Researcher: The target is ribosomal protein S18 acetylase RimI from Bacillota: MNIRFGEENDYLQLAELKWLHMEEDDMDYNEINLLGVDRQVFISEYVSFLKMNSSYQIFVAEEDGSIISAMFICIIPKLPKPNRKSESIAYLTSVYTRKEYRNKEIGSKLLAFIKDYAIKQKCELLFVWPSDKSVHWYERNGFSNENEIYECGLLGE

The starting nanobody, numbered sequentially along its chain, is: QVQLVESGGGLVQPGGSLRLSCAASGSVEDISVMGWYRQAPGEQRESVASMFLNGNEDYADSVKGRFTISRDNAKNTVALQMNSLKPEDTAVYYCHAFAILDRRITEYWGQGTQVTVSS

Computed backbone of the complex, before any changes:
Amino acid sequence: MNIRFGEENDYLQLAELKWLHMEEDDMDYNEINLLGVDRQVFISEYVSFLKMNSSYQIFVAEEDGSIISAMFICIIPKLPKPNRKSESIAYLTSVYTRKEYRNKEIGSKLLAFIKDYAIKQKCELLFVWPSDKSVHWYERNGFSNENEIYECGLLGE
Amino acid sequence: QVQLVESGGGLVQPGGSLRLSCAASGSVEDISVMGWYRQAPGEQRESVASMFLNGNEDYADSVKGRFTISRDNAKNTVALQMNSLKPEDTAVYYCHAFAILDRRITEYWGQGTQVTVSS
């Protein structure tokens, strides 16, 4: 198993993995992520997004040429403050480990590296919106629900 | 290149204590998170404790309150103080570190040290 940054040659596999993630979420949470969506169109658009946007840092664990776990962070710069101690926060997203590779510390090992990477990038906070099934996994990995975030839904009806 | 050398394992009675140490040498400026894993016979290797560059510590649920990780920044040494040891803590303990140079991520493992908790 090899832990590394994701690269352009990975984008097709990452898009396929995102589709698998969405299939699992639709089944697990009765969601509609895939309703009315053509798989090949989604894959093409996802790959194009990654090629055109450098906002996300990509981290993968691979085995025998297959990506088995992937995680993305977006580092968001903060406006400067007097007596500045940090420069950014990091948004963790699209966290997925293939079902057959779960409970083997693969995701936790990858997340440990990402946490220290974010520290090196002068991030003061790494945050995520966890799925219901993943809450305890995040807690075991040092996340807590101690920050108050106020949300205003913008999608309407 | 980084080399990790563990020491401090051994045999101890339940309720006893041991202190493991891991010294890193070589390209130590490239080292990221350091920590300890363990593997009992027939089990998968599991994370025990991690020390991040900012001093944050993570612990497996099974060792919280009993184990303490610490770091000597000057020597790139991490230690694991293991108190209130239980038979379930019997395992080979491995030092682990990530390193990064020029966007290449490398994992380093020590050769392991046996910890046996037996009455």
């Amino acid at each position: 198993m090899n832990i590394r940054f994701g690269e352009e040659n990975d984008y097709l596999q990452l898009a396929e993995l995102k589709w698998l993630h969405m299939e699992e979420d639709d089944m697990d949470y009765n969601e509609i992520n895939l309703l009315g969506v053509d798989r090949q169109v989604f894959i093409s658009e996802y790959v194009s997004f990654l090629k055109m946007n450098s906002s996300y840092q990509i981290f993968v664990a691979e085995e025998d040429g297959s990506i088995i776990s992937a995680m993305f962070i977006c580092i968001i710069p903060k406006l400067p403050k007097p007596n500045r101690k940090s420069e950014s926060i990091a948004y963790l997203t699209s966290v997925y480990t293939r079902k057959e590779y779960r409970n083997k510390e693969i995701g936790s090992k990858l997340l440990a590296f990402i946490k220290d990477y974010a520290i090196k990038q002068k991030c003061e906070l790494l945050f995520v919106w966890p799925s219901d099934k993943s809450v305890h996994w995040y807690e075991r990995n040092g996340f807590s629900n101690e920050n108050e975030i106020y949300e205003c839904g913008l999608l309407g009806e | 290149q980084v080399q990790l050398v563990e020491s401090g394992g051994g045999l101890v009675q339940p309720g006893g204590s041991l202190r493991l140490s891991c010294a890193a040498s070589g390209s130590v400026e490239d080292i990221s998170v350091m920590g300890w894993y363990r593997q009992a016979p027939g089990e998968q290797r599991e994370s025990v404790a991690s020390m991040f560059l900012n001093g944050n510590e993570d612990y497996a649920d099974s060792v919280k309150g009993r184990f303490t990780i610490s770091r000597d920044n000057a020597k790139n040494t991490v230690a694991l103080q293991m108190n209130s040891l239980k038979p379930e803590d019997t395992a080979v303990y491995y030092c682990h570190a990530f390193a990064i140079l020029d966007r290449r991520i490398t994992e380093y493992w020590g050769q392991g040290t046996q910890v046996t908790v037996s009455s």

Modeller: All structures and outcomes here are computed rather than measured, so real binding may differ.

Researcher: Would p.Val28Thr be a step backward for this nanobody?

Modeller: Yes, predicted binding worsens sharply. Val28 in CDR1 has no steady contact with the target, yet with threonine the binder cannot be placed confidently. The contacts don't explain this. The starting sequence remains the working design.

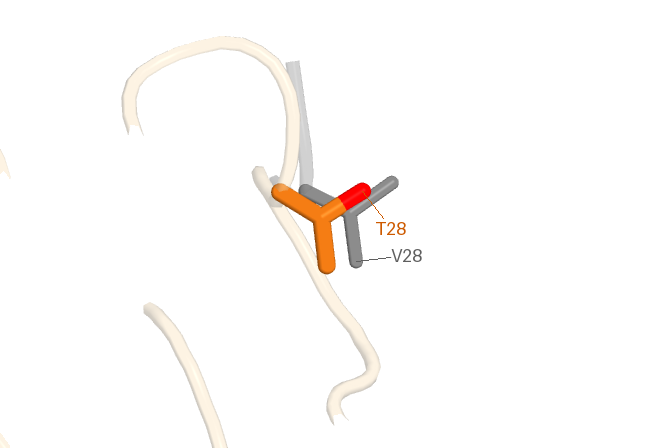
Close-up of p.Val28Thr, with the old side chain gray and the new one orange; target residues, blue in other close-ups, are too distant to appear. Only one of the repeated predictions is pictured each time, with dashes for its possible hydrogen bonds; the text follows the consensus of the predictions, so the two can differ.

Researcher: True or false: the p.Glu57Thr mutant binds less tightly than the working design.

Modeller: False; it is predicted to bind far more tightly. Neither side chain at this CDR2 position consistently touches the target, and the binder's framework Tyr37 even loses its packing against target Lys109, so the contacts leave the gain unexplained. Thr57 is carried forward.

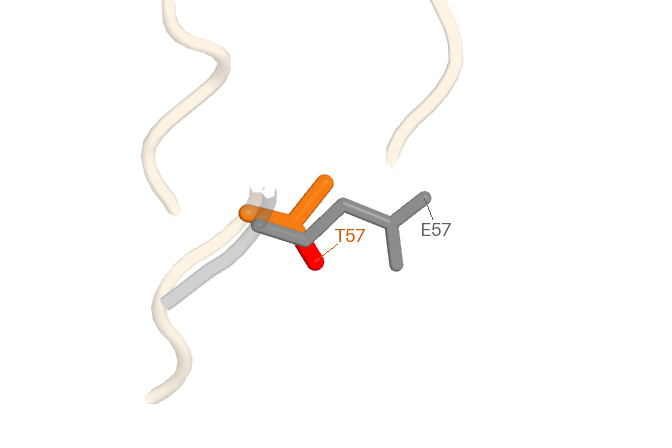
Close-up of p.Glu57Thr, with no target residue near enough to draw.

Researcher: Suppose p.Leu101Thr is introduced. What happens to binding?

Modeller: Predicted binding falls steeply. Leu101 in CDR3 makes no lasting target contact, but the mutant has no reliable binding pose. Perhaps leucine supports the loop's shape, though the contacts cannot show that. Leu101 stays.

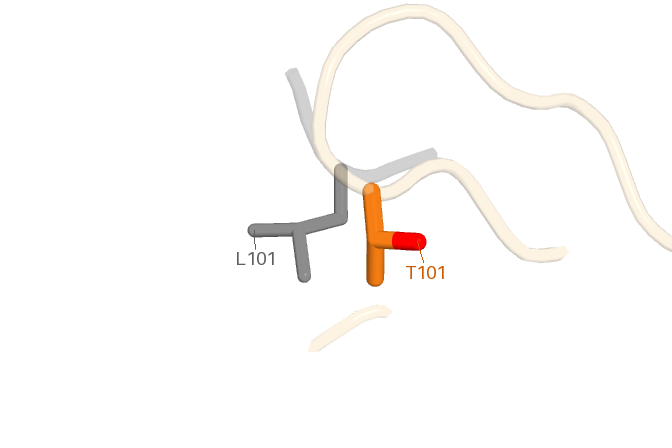
Close-up of p.Leu101Thr, with no target residue within drawing range.

Researcher: Could p.Ser32Arg weaken the interaction?

Modeller: Yes, it is expected to weaken it greatly. Ser32 in CDR1 hydrogen-bonds to target Asp116. Arginine forms a salt bridge with that aspartate and lies against it and target Ile119, but the binder adopts a different pose. The long side chain probably doesn't fit the original arrangement, however attractive the charge pair looks. Serine is retained.

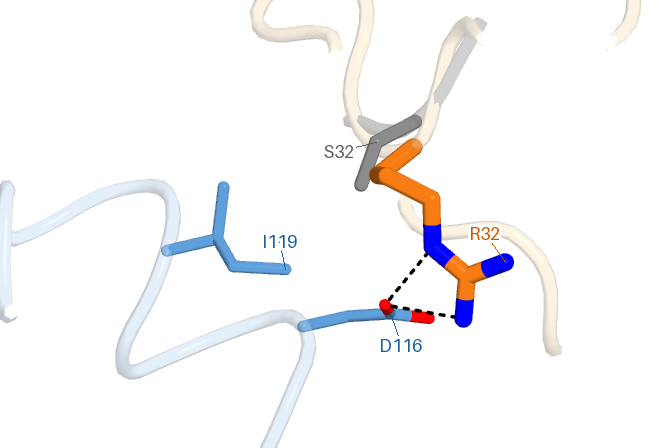
Close-up of p.Ser32Arg with target Asp116 and Ile119, the old binder laid onto the new pose.

Researcher: Could p.Val33Arg boost affinity?

Modeller: No, predicted affinity drops severely. Val33 in CDR1 rests against target Asp116 and hydrogen-bonds to it through the backbone. With arginine, no trustworthy pose emerges. Despite the nearby negative charge, this spot seems to suit a compact, nonpolar side chain. Valine stays.

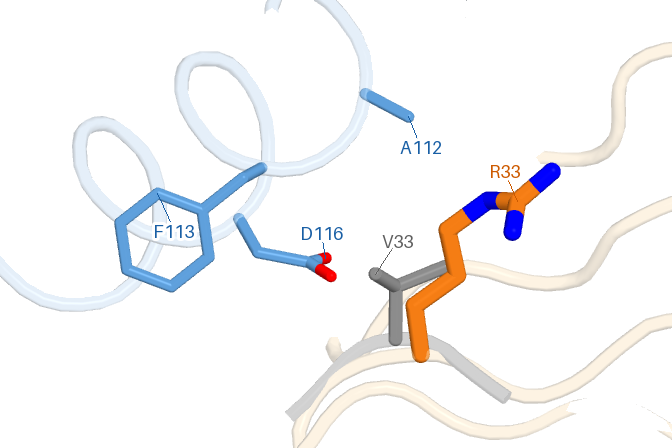
Close-up of p.Val33Arg with target Ala112, Phe113 and Asp116.

Researcher: Would p.Ile100Leu be a step backward?

Modeller: No, it is a predicted step forward. Ile100 in CDR3 sits against target Phe5 and Phe113. Leucine keeps both and also reaches target Tyr117. It is similarly hydrophobic but branches farther from the backbone, which may help it cover this aromatic patch in the present design. Leu100 joins the working design.

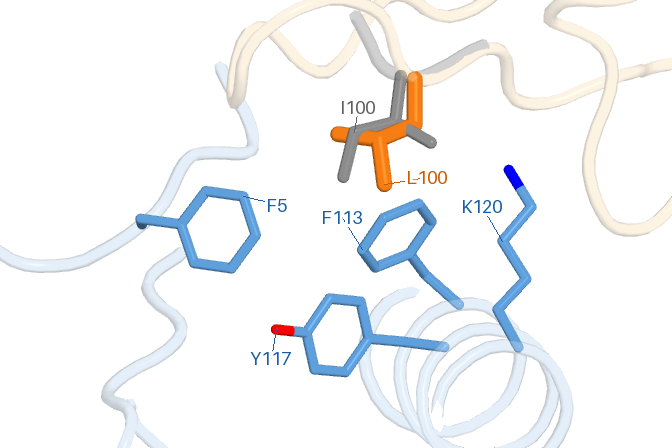
Close-up of p.Ile100Leu with target Phe5, Phe113, Tyr117 and Lys120.

Researcher: True or false: the p.Val33Thr mutant binds less tightly than the working design.

Modeller: True, much less tightly in the prediction. Threonine still touches and hydrogen-bonds to target Asp116, but valine's backbone bond is gone, as is the one from binder Leu53 to the same aspartate. In the framework, Tyr37 regains target Lys109, while Glu46 comes close to the like-charged target Glu105. Threonine is about valine's size, so its hydroxyl may be disturbing the bonding around target Asp116. Valine is kept.

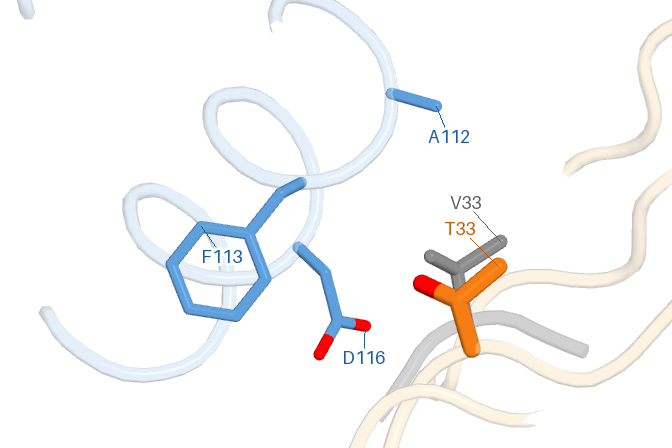
Close-up of p.Val33Thr with target Ala112, Phe113 and Asp116.

Researcher: What happens to binding with p.Ile105Leu/p.Glu107Trp?

Modeller: It is predicted to decrease sharply. In CDR3, Ile105 nestles against target Ile3, Arg4, Phe5 and Phe113, while Glu107 lies along target Lys109 and forms a salt bridge with it. The double mutant has no dependable pose. Lost charge pairing, tryptophan's bulk or leucine's different shape could each contribute, and the blame cannot be divided. Neither substitution is kept.

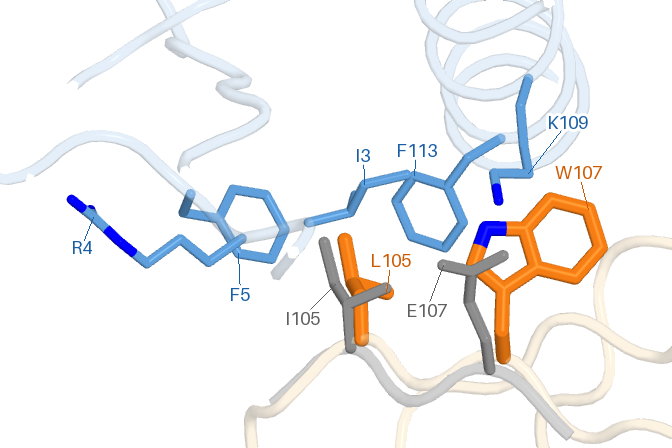
Close-up of p.Ile105Leu/p.Glu107Trp laid onto the earlier pose, with target Ile3, Arg4, Phe5, Lys109 and Phe113.

Researcher: Could p.Ser32Gly weaken the interaction?

Modeller: Unlikely; predicted binding stays similar. Glycine gives up serine's hydrogen bond and only grazes target Asp116 and Lys120. Binder Leu53 also loses its backbone bond and packing with that aspartate, while binder Tyr37 regains target Lys109. Those losses seem tolerable here, and the contrast with arginine suggests that small size matters more at position 32 than the hydroxyl. The working design keeps serine.

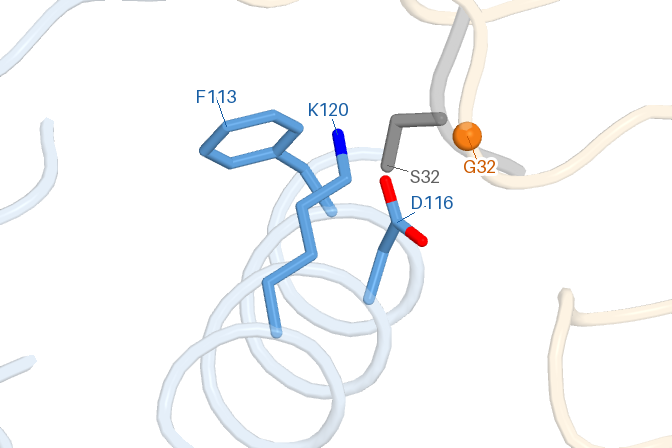
Close-up of p.Ser32Gly with target Phe113, Asp116 and Lys120.

Researcher: Could p.Phe52Lys boost affinity?

Modeller: No, it is expected to reduce it greatly. Phe52 in CDR2 covers Ala112, Lys115, Asp116 and Ile119 on a target helix. With lysine, the binder's placement becomes uncertain. A flexible, charged chain probably cannot replace the ring's broad packing surface, and target Lys115 may repel it. Phe52 stays.

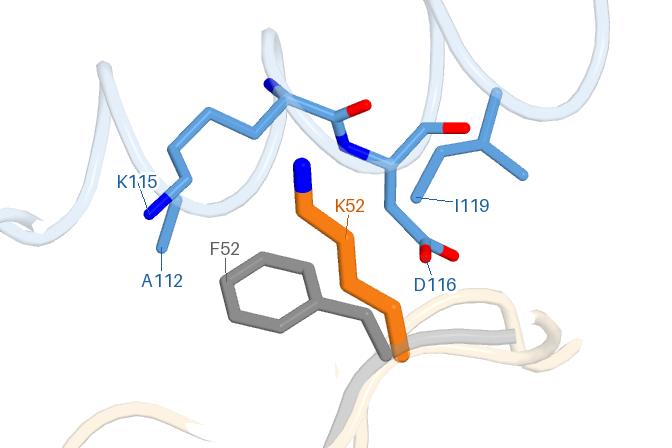
Close-up of p.Phe52Lys laid onto the earlier pose, with target Ala112, Lys115, Asp116 and Ile119.

Researcher: Would p.Phe98Asn be a step backward?

Modeller: Yes, modelled binding becomes far worse. Phe98 in CDR3 presses against target Ile3, Lys109 and Phe113, whereas the mutant yields no convincing complex. Asparagine is smaller and polar, so it likely leaves this largely hydrophobic surface poorly covered. Phe98 is retained.

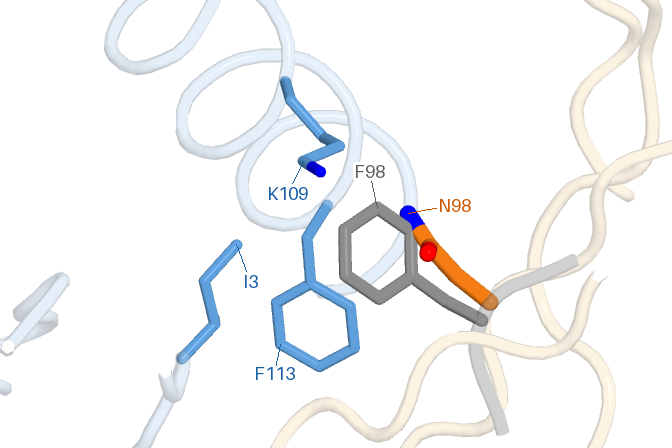
Close-up of p.Phe98Asn laid onto the earlier pose, with target Ile3, Lys109 and Phe113.

Researcher: True or false: the p.Ile31Leu/p.Leu53Thr mutant binds less tightly than the working design.

Modeller: False; it is predicted to bind more tightly. In CDR1, Ile31 only brushes target Lys120, whereas Leu31 makes a backbone hydrogen bond with it. In CDR2, Thr53 preserves leucine's backbone bond to target Asp116 and its packing against Asp116 and Lys120, and adds a hydrogen bond to the aspartate, a natural partner for a hydroxyl. Either substitution or both could account for the gain, and both are carried forward.

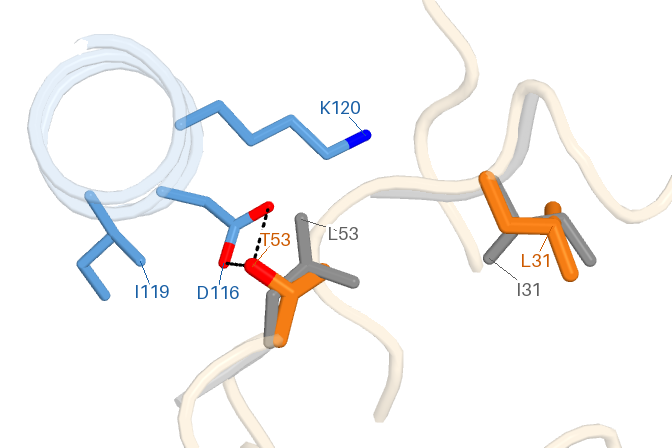
Close-up of p.Ile31Leu/p.Leu53Thr with target Asp116, Ile119 and Lys120.

Researcher: If p.Glu107Tyr goes in, what happens to binding?

Modeller: Computed binding decreases by a wide margin. Tyrosine still leans on target Lys109 but cannot form the salt bridge. Binder Val33 also loses its backbone bond to target Asp116, and binder Leu100 loses target Tyr117, although framework Tyr37 picks up target Glu105. The negative charge appears important, which would also fit the earlier mutant containing Trp107. Glutamate stays.

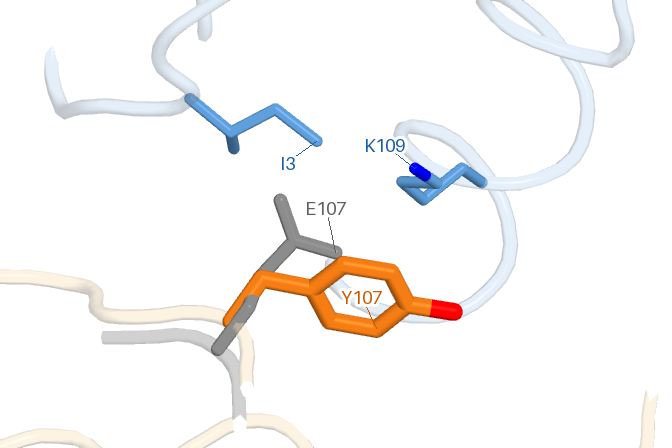
Close-up of p.Glu107Tyr with target Ile3 and Lys109.

Researcher: Could p.Asp58Gln weaken the interaction?

Modeller: Unlikely; it is expected to stay about the same. Asp58 in CDR2 forms a salt bridge with target Lys115. Glutamine hydrogen-bonds to that lysine instead and also touches target Asn141, which may offset the lost charge pair. The working design keeps Asp58.

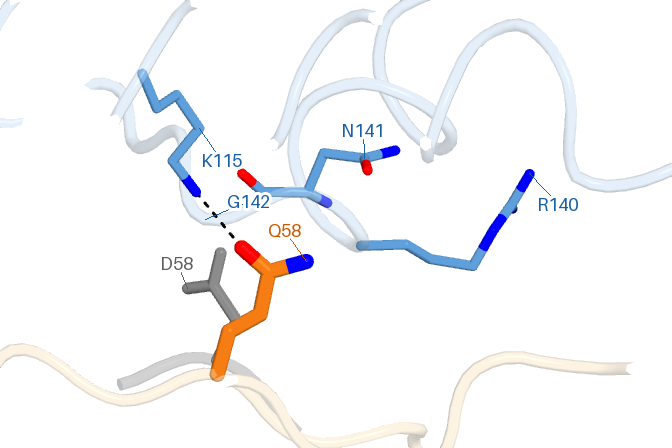
Close-up of p.Asp58Gln with target Lys115, Arg140, Asn141 and Gly142.

Researcher: Could the reversal p.Leu100Ile boost affinity?

Modeller: No, predicted binding stays roughly level. Isoleucine now contacts target Phe5, Phe113 and Tyr117, just as leucine does. It missed Tyr117 in the earlier design, so covering the patch may matter more than which isomer does it. Leu100 remains.

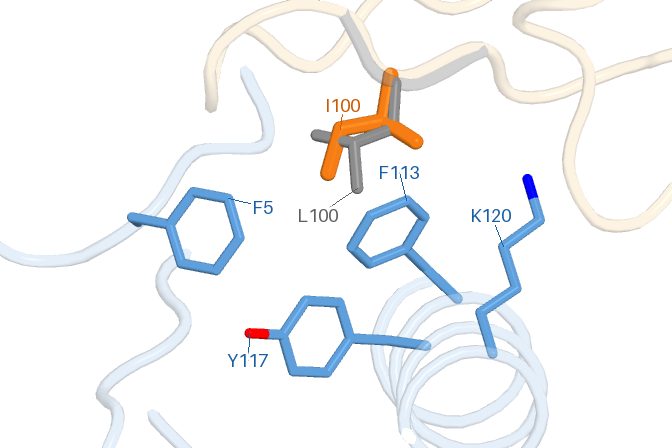
Close-up of p.Leu100Ile with target Phe5, Phe113, Tyr117 and Lys120.

Researcher: Which design comes out best overall?

Modeller: The one carrying p.Ile31Leu/p.Leu53Thr/p.Glu57Thr/p.Ile100Leu. It is predicted to bind far better than the start, with a confidently modelled interface. Its sequence is: QVQLVESGGGLVQPGGSLRLSCAASGSVEDLSVMGWYRQAPGEQRESVASMFTNGNTDYADSVKGRFTISRDNAKNTVALQMNSLKPEDTAVYYCHAFALLDRRITEYWGQGTQVTVSS

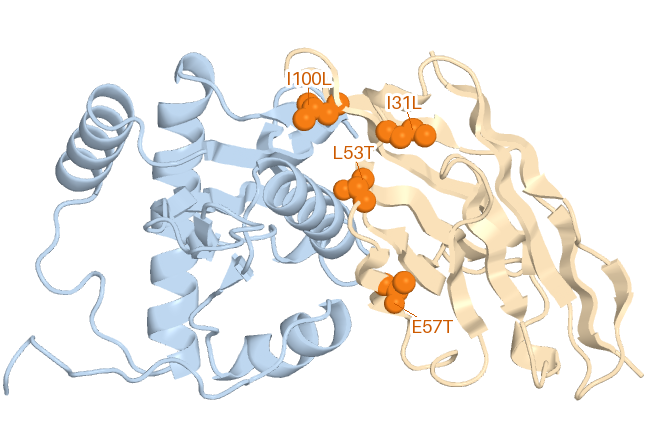
The whole final complex, with the target pale blue, the binder pale orange and the side chains that differ from the start as orange spheres.

Researcher: What does this target want from a binder?

Modeller: The predictions favor hydrophobic cover in two places. Binder Phe98, Leu100 and Ile105 spread over the patch formed by target Ile3, Phe5, Phe113 and Tyr117, while binder Phe52 lies along the target helix from Ala112 to Ile119. Positions 52 and 98 do best with their aromatic rings, and position 100 accepts leucine or isoleucine in the final design.

They also favor hydrogen bonds around target Asp116, with a small binder residue at 32, valine at 33, and Thr53 together with Leu31, which bonds to target Lys120. Glutamate is preferred at binder position 107, opposite target Lys109, whereas neutral glutamine serves about as well as aspartate at 58.

In the binder, the predictions argue against arginine at 32 or 33, threonine at 33, tyrosine at 107, and polar or charged replacements for the two phenylalanines. They also favor Val28, Thr57 and Leu101, none of which steadily touches the target, so a position without contacts should not be assumed free to change.